Q: The target is a ToxN/AbiQ family toxin from an Enterococcus type III toxin-antitoxin system: MDRLQLFEIEPTYIDFLKQYDDKIPNHDYDTHDKLYCGVVLIINDLKYLVPLSSFNKRQATNLLIRDRTRNNRVIASLRFCFMIPVLDEVIKIKDFSEETDTNYVALLSKELRYCRTHANEIYAKALEVYSFGTDETHPQYINCCKFKVLE

The starting design is an antibody Fv: VH: EVQLVESGGGLIQPGGSLRLSCSASEFDFDFAFLTWVRQAPGKGLEWVSIIITPKNNNYADSVKGRFSISRDDSRNTLYLQMNSLRAEDTAVYYCARDEPYLGPNDIYLYLDIWGQGTMVTVSS VL: QSALTQPPSASGSPGQSVTISCTGTRSDLGDDNPVSWYQQHPGKAPKLIISENSVRPSGVPARFSGSKSGNRASLTVSGLQTEDEADYYCSSYVDKEMRQVFGTGTKVTVL

In silico complex, binder last:
């Protein structure tokens, strides 16, 4: 089983998807402030990117990422309500070979380690939130991207 | 289990070169902060070098210009190229993983995983 | 190369307490530079026993405690046991200079 990796999404693909779903968060075209970086999972035979975020509040549609070396402090979240389907053409593995901001590298290192050590929980949550966003009768439906439409 | 294993030590004459390797298993090597620490026989620990990314690395003054740290993430391996070796470079060389502590403005590192070391002896 | 200053040795009888000091410059061990402590038995690699001034990793006995105030850190081993006989090193990371600094080391003897 391949380990989870961090990916970035092509900004033009985000713009394309926003034509069909206004819940898709905006992204910043500035190369220092890209919003769609996350882990890629297989859900119903499709690749979905689940974004990482600095949002730190517990929701039914997220998982909190904690730093156990910092007294279990929340450092990030995975926002499953904003996960989107992707193809290989629109994603690339996050590459830090040119990165100079050591604080950012440290943060992403801790986030990736969490994702890899909690992969089963992450997959389970992804499936759960997918069911929320494909069931119009579910209370969380309106909080999720329109998964079926974006497919 | 998480492991770091050093290799490449040996006996070398002054002015010679050696390349140390450190193989990692069962932990996330990509994005890992990695450090070389050495210990001369009967002496204390001395920091040698750190690498975060190929562009973010540094060296102790005693080895600057002679040692080069690098990493190959596809092979989960850290390297220390040691050139122009001197007698005072004789030591057990440890690789270690730096665990980041995220402060408000800075990061701080501590060494949570250590290898068992490889001995380098520089002698005529 | 700079080093943090530790006493060269410390000793105590089983069941007693031993405290090891670690001092440095403001740039090496000031308010923004957390200390870590390492235990090393003869012929073995060092092992992390205290991080973030006072945090014990999983598996480190509660008799090990750390503190830091100003440019001075302390490691206390209470309820000293024969297995605590080892060398102890403090360390800090200086982010602005992207370097680690180690203490001179303290040999603890259990009498």
């Amino acid at each position: 089983m391949d380990r989870l990796q961090l990916f970035e999404i092509e900004p033009t693909y985000i713009d394309f998807l926003k034509q069909y779903d206004d819940k898709i968060p905006n992204h910043d075209y500035d190369t220092h402030d890209k919003l769609y970086c996350g882990v890629v999972l297989i859900i119903n035979d499709l690749k979905y990117l689940v974004p990482l975020s600095s949002f730190n509040k517990r929701q039914a549609t997220n998982l909190l990422i904690r730093d156990r070396t910092r007294n279990n402090r929340v450092i990030a979240s995975l926002r499953f309500c904003f996960m989107i389907p992707v193809l290989d053409e629109v994603i690339k593995i996050k590459d830090f070979s040119e990165e100079t901001d050591t604080n950012y590298v440290a943060l992403l290192s801790k986030e990736l380690r969490y994702c890899r050590t909690h992969a089963n929980e992450i997959y389970a949550k992804a499936l759960e939130v997918y069911s929320f966003g494909t069931d119009e009768t579910h209370p969380q439906y309106i909080n999720c991207c329109k998964f079926k439409v974006l497919e | 289990e998480v492991q770091l294993v050093e290799s490449g030590g040996g006996l070398i004459q002054p002015g010679g070169s050696l390349r140390l390797s450190c193989s990692a298993s069962e932990f996330d090597f990509d994005f890992a902060f990695l450090t070389w620490v050495r210990q001369a026989p009967g002496k204390g620990l001395e920091w040698v070098s750190i690498i975060i990314t190929p562009k973010n690395n540094n060296y102790a003054d005693s080895v600057k210009g002679r040692f080069s740290i690098s990493r190959d993430d596809s092979r989960n391996t850290l390297y220390l190229q040691m050139n122009s070796l001197r007698a005072e470079d004789t030591a057990v060389y440890y690789c270690a993983r730096d665990e980041p502590y995220l402060g408000p403005n800075d990061i701080y590192l501590y060494l949570d995983i250590w290898g068992q070391g490889t001995m380098v002896t520089v002698s005529s | 190369q700079s080093a943090l200053t530790q006493p060269p040795s410390a000793s105590g009888s089983p069941g007693q307490s031993v405290t090891i000091s670690c001092t440095g410059t403001r740039s090496d061990l000031g308010d923004d530079n957390p200390v870590s402590w390492y235990q090393q038995h003869p012929g073995k690699a060092p092992k992390l026993i205290i991080s973030e001034n006072s945090v014990r990793p999983s598996g480190v006995p509660a008799r090990f405690s750390g503190s830091k105030s100003g440019n001075r850190a302390s490691l206390t081993v209470s309820g000293l046991q024969t297995e605590d006989e080892a060398d102890y090193y403090c360390s800090s990371y200086v982010d602005k200079e992207m370097r680690q600094v180690f203490g001179t080391g303290t040999k603890v003897t259990v009498l």

How does it sit, numbering each chain sequentially?

A: All structures and binding changes here are predictions, not measurements. Heavy CDR-H1 sets D28 and D30 against a basic patch, target R3 and R116. Heavy CDR-H2 lies along target S97 to V105, while heavy CDR-H3 covers the target helix around A106 and K110 and reaches the loop bearing target R70. Light E52 rests against target T69.

Q: Is the heavy N105T variant a stronger or weaker binder than the start?

A: Neither; it is predicted to be about on par. The CDR-H3 asparagine hydrogen-bonds through its backbone to target N103, which threonine only grazes, and heavy F31 gains contact with target L6. That bond appears dispensable. The start remains the incumbent, the design each step builds on.

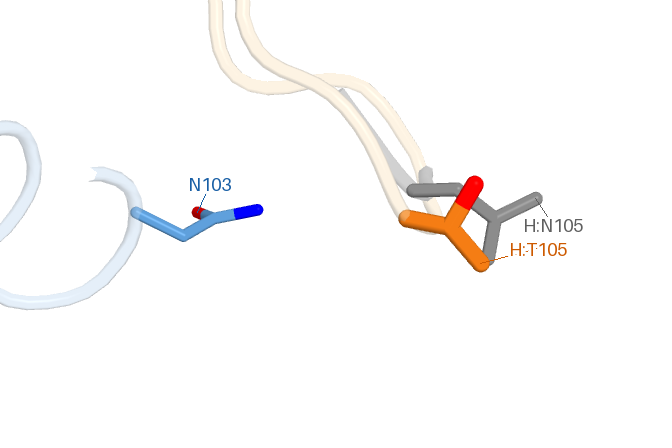
Heavy N105T beside target N103, with the old side chain gray, the new one orange and the target blue. Only one of the repeated predictions is pictured each time, with dashes for its possible hydrogen bonds; the text goes by what most predictions agree on, which may be fewer bonds.

Q: Is binding worse or better with heavy D106L?

A: Neither; modelled binding is unchanged, so the edit is dropped. Aspartate and leucine both just brush target N103, which may be why such different chemistry matters little here. A new salt bridge from light E52 to target R70 brings no evident gain.

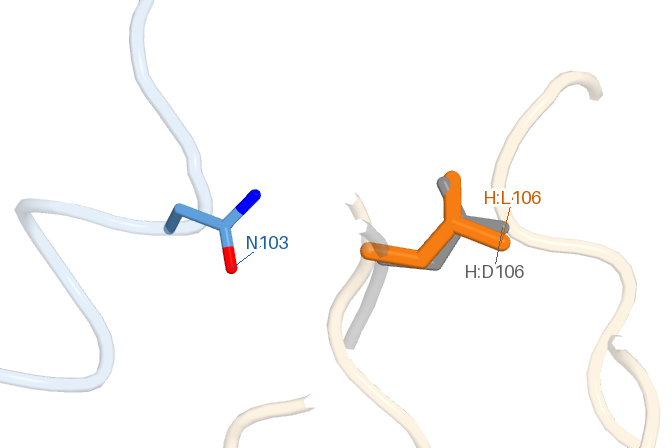
Heavy D106L beside target N103.

Q: Does heavy L102E bind more tightly than the incumbent?

A: No, far less tightly in the prediction. This CDR-H3 leucine nestles against target A106, L107 and K110, its backbone bonding to target R70. The glutamate variant has no reliable placement, so its contacts are unknown. Burying a charge on that largely nonpolar surface is probably costly, even with a lysine nearby. Leucine stays.

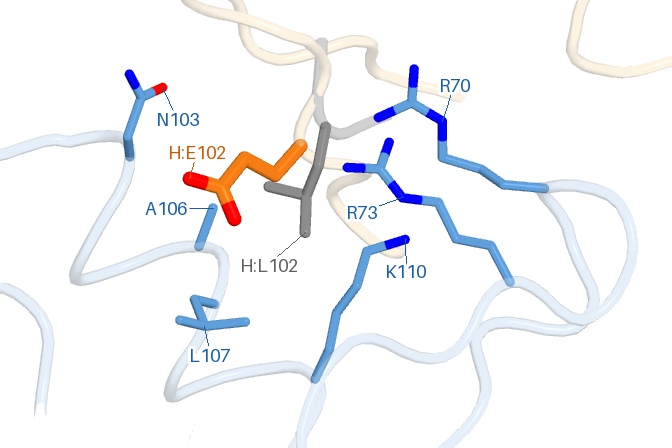
Heavy L102E among target R70, R73, N103, A106, L107 and K110.

Q: Heavy N105D: good idea or bad idea for binding?

A: Neither, really; computed binding holds steady. Aspartate keeps the backbone hydrogen bond to target N103, which needs no side-chain amide, while heavy K55 loses its packing against target E98. The incumbent stands.

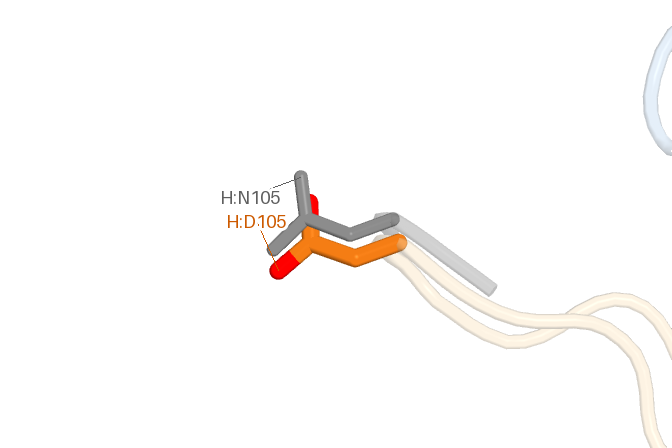
Heavy N105D, with no target residue near enough to draw.

Q: What does heavy P54T do to binding?

A: Nothing notable is predicted. The CDR-H2 proline leans on target S97, whereas threonine hydrogen-bonds to that residue's backbone through both its own backbone and its hydroxyl. Heavy T53 also gains contact with target S97, and heavy K55 with target T100. The new bonds may merely replace bonds to water. Proline is retained.

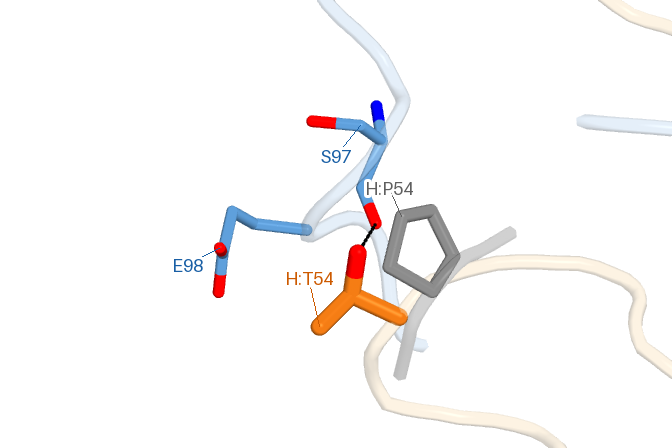
Heavy P54T beside target S97 and E98.

Q: How does heavy P100I affect the bound state?

A: The modelled bound state is stabilised, and this variant becomes the incumbent. Like proline, isoleucine sits against target A106 and K110, with a backbone hydrogen bond to the latter. Nearby, heavy L102 gains target I75, and heavy E99 leaves target T69. The branched side chain may fit the helix better, or losing proline's ring may let CDR-H3 settle differently.

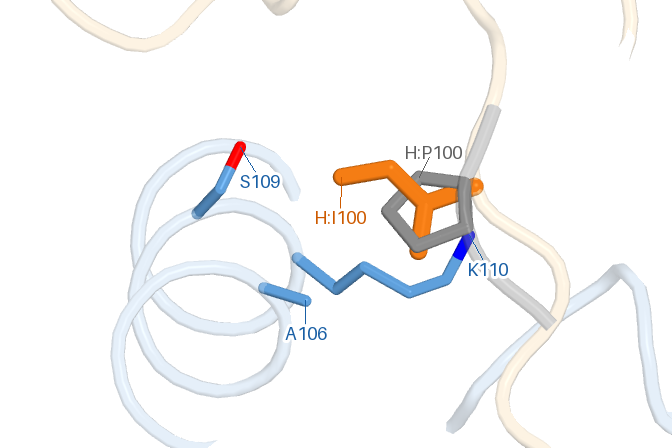
Heavy P100I beside target A106, S109 and K110.

Q: Is heavy N56D a stronger or weaker binder than this incumbent?

A: Far weaker, by prediction, and it is discarded. In the incumbent, this CDR-H2 asparagine only skims target E99, T100 and T102; with aspartate, no dependable bound arrangement emerges. Such light contacts hardly explain the loss, though a new negative charge near target E98 and E99 could be repelled.

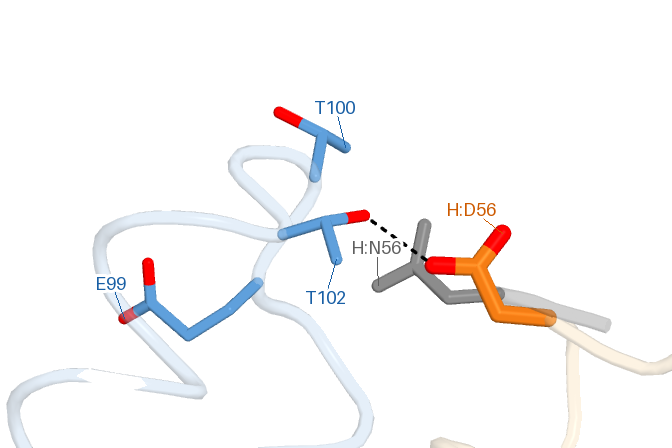
Heavy N56D beside target E99, T100 and T102.

Q: Is binding worse or better with heavy F31I?

A: Better, as computed, so it joins heavy P100I in the incumbent. The CDR-H1 phenylalanine contacts target L6, F96, S109 and L112. Isoleucine keeps the packing and backbone hydrogen bond at target S109, gives up the others and meets target R113. A compact aliphatic group may suit the helix surface better than a ring, although the contacts alone do not account for the gain.

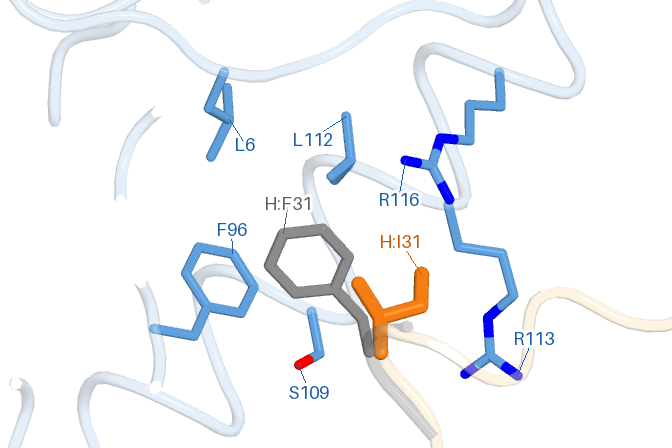
Heavy F31I among target L6, F96, S109, L112, R113 and R116.

Q: Does heavy I52V bind more tightly than the incumbent?

A: No, it is expected to bind about as tightly, and isoleucine stays. Valine, one carbon smaller, keeps target V105 but loses target T102. Heavy N56 trades packing on target T102 for a hydrogen bond, and its bond to the target E99 backbone passes to heavy T53. The heavy I100 backbone also bonds to target T69. These shifts may offset one another.

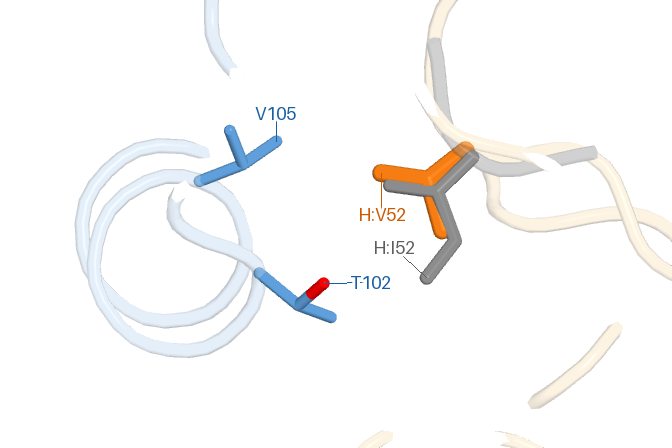
Heavy I52V beside target T102 and V105.

Q: Heavy E99W: good idea or bad idea for binding?

A: Bad idea; predicted affinity drops, and the incumbent holds. This CDR-H3 glutamate forms salt bridges with target K110 and R113. Tryptophan forfeits both and simply lies against the arginine, while light E52 gains contact with target T69. Bulk seems a poor substitute for charge pairing on this basic stretch of helix.

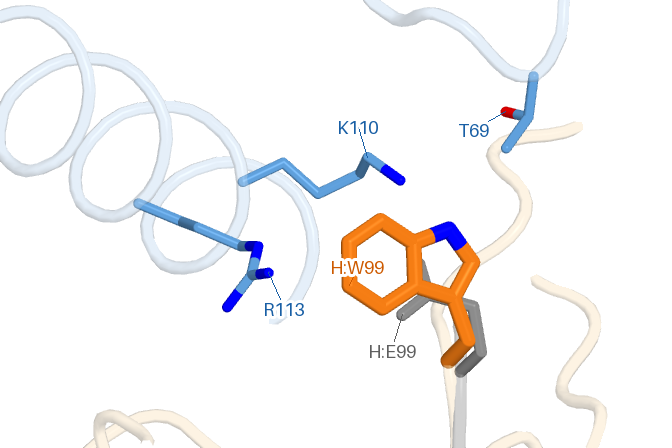
Heavy E99W beside target T69, K110 and R113.

Q: What does heavy K55R do to binding?

A: Modelled binding holds steady, and the edit is not kept. Lysine lightly touches target S97 and E98, and arginine grazes only the serine. This step preserves the charge at the rim of the interface, where little seems to be at stake.

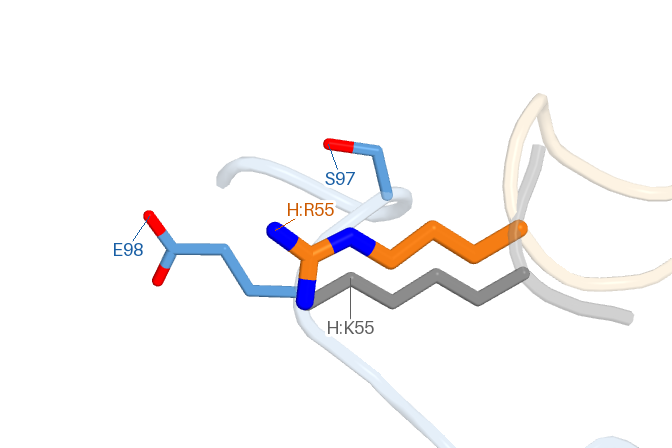
Heavy K55R beside target S97 and E98.

Q: How would you characterise the impact of heavy T53L on the bound state?

A: It is predicted to be destabilised, so threonine remains. Threonine rests on target V105, and leucine additionally reaches target F96 and S97. However, heavy N56 loses its hydrogen bond to the target E99 backbone and its packing against target T102. The larger side chain may displace CDR-H2, costing more than it adds.

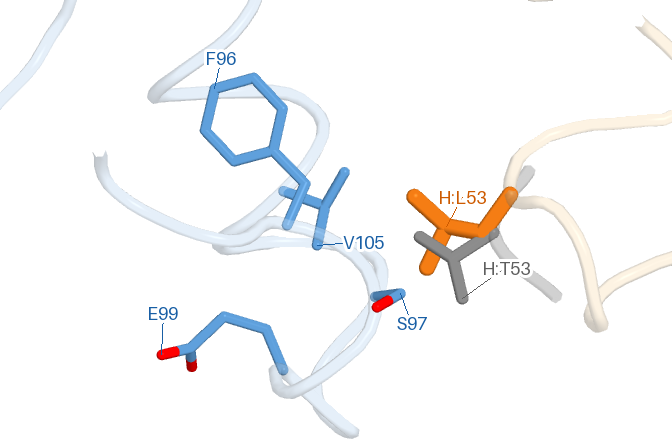
Heavy T53L among target F96, S97, E99 and V105.

Q: Is heavy Y101S a stronger or weaker binder than the incumbent?

A: Neither; computed binding is about level, and tyrosine stays. Its ring lies against target R70, whereas serine hydrogen-bonds to target T69. The heavy L102 backbone gains a bond to target D67, and light E52 meets target T69. These contacts plausibly compensate for the missing ring.

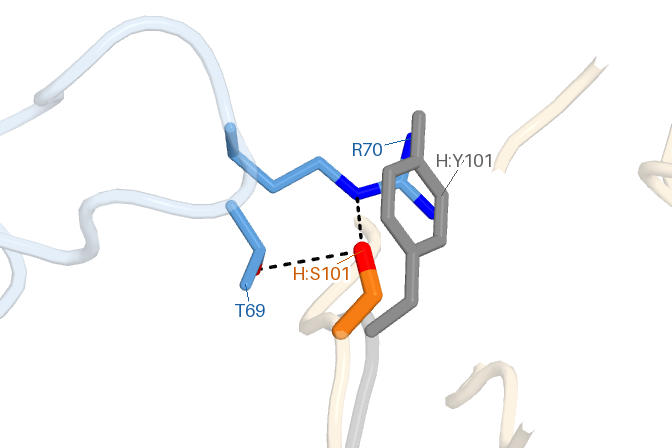
Heavy Y101S beside target T69 and R70.

Q: Is binding worse or better with heavy Y101P?

A: Much worse in the prediction, and the edit is rejected. Tyrosine's contact with target R70 gives way to a complex too uncertain to interpret. Since serine is tolerated, losing the aromatic ring is an unlikely cause. Proline restricts the backbone and removes its amide hydrogen, which may distort CDR-H3 beside heavy L102.

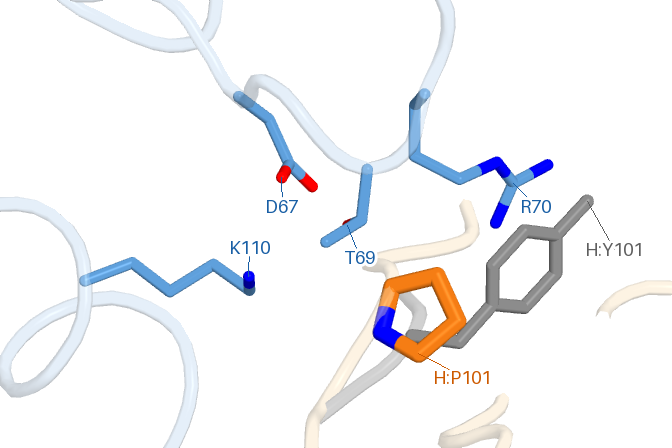
Heavy Y101P among target D67, T69, R70 and K110.

Q: Which design comes out best overall?

A: The one carrying heavy P100I and F31I. It is predicted to bind far better than the start, with moderate confidence in its interface: VH: EVQLVESGGGLIQPGGSLRLSCSASEFDFDIAFLTWVRQAPGKGLEWVSIIITPKNNNYADSVKGRFSISRDDSRNTLYLQMNSLRAEDTAVYYCARDEIYLGPNDIYLYLDIWGQGTMVTVSS VL: QSALTQPPSASGSPGQSVTISCTGTRSDLGDDNPVSWYQQHPGKAPKLIISENSVRPSGVPARFSGSKSGNRASLTVSGLQTEDEADYYCSSYVDKEMRQVFGTGTKVTVL

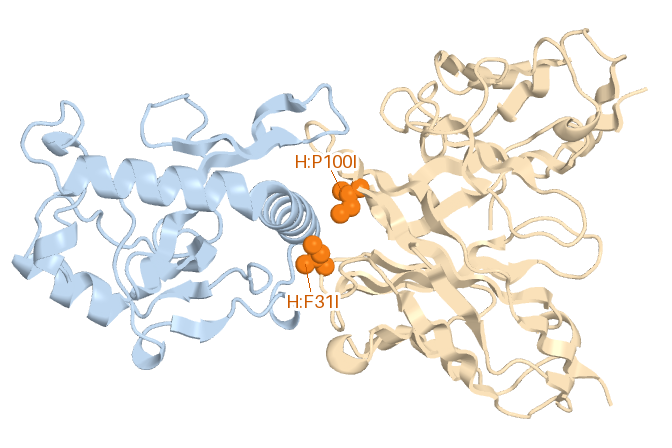
The final complex, target pale blue and binder pale orange, with the heavy F31I and P100I side chains as orange spheres.

Q: What does this target want from a binder?

A: The predictions favor aliphatic side chains along the target helix from V105 to R113, supplied by heavy I31, I100 and L102, with aromatic heavy F33 alongside. They favor acidic partners for the basic residues: heavy E99 for target K110 and R113 and, judging by contacts alone, heavy D28 and D30 for target R3 and R116. Near the target's acidic loop, they prefer compact heavy T53 and neutral heavy N56.

Heavy positions 52, 54, 55, 105 and 106 tolerate the edits tried without benefit, and heavy 101 accepts serine. The edits to avoid, as modelled, are negative charge at heavy 56 or 102, proline at heavy 101, a bulkier leucine at heavy 53, and trading the salt bridges of heavy E99 for aromatic packing.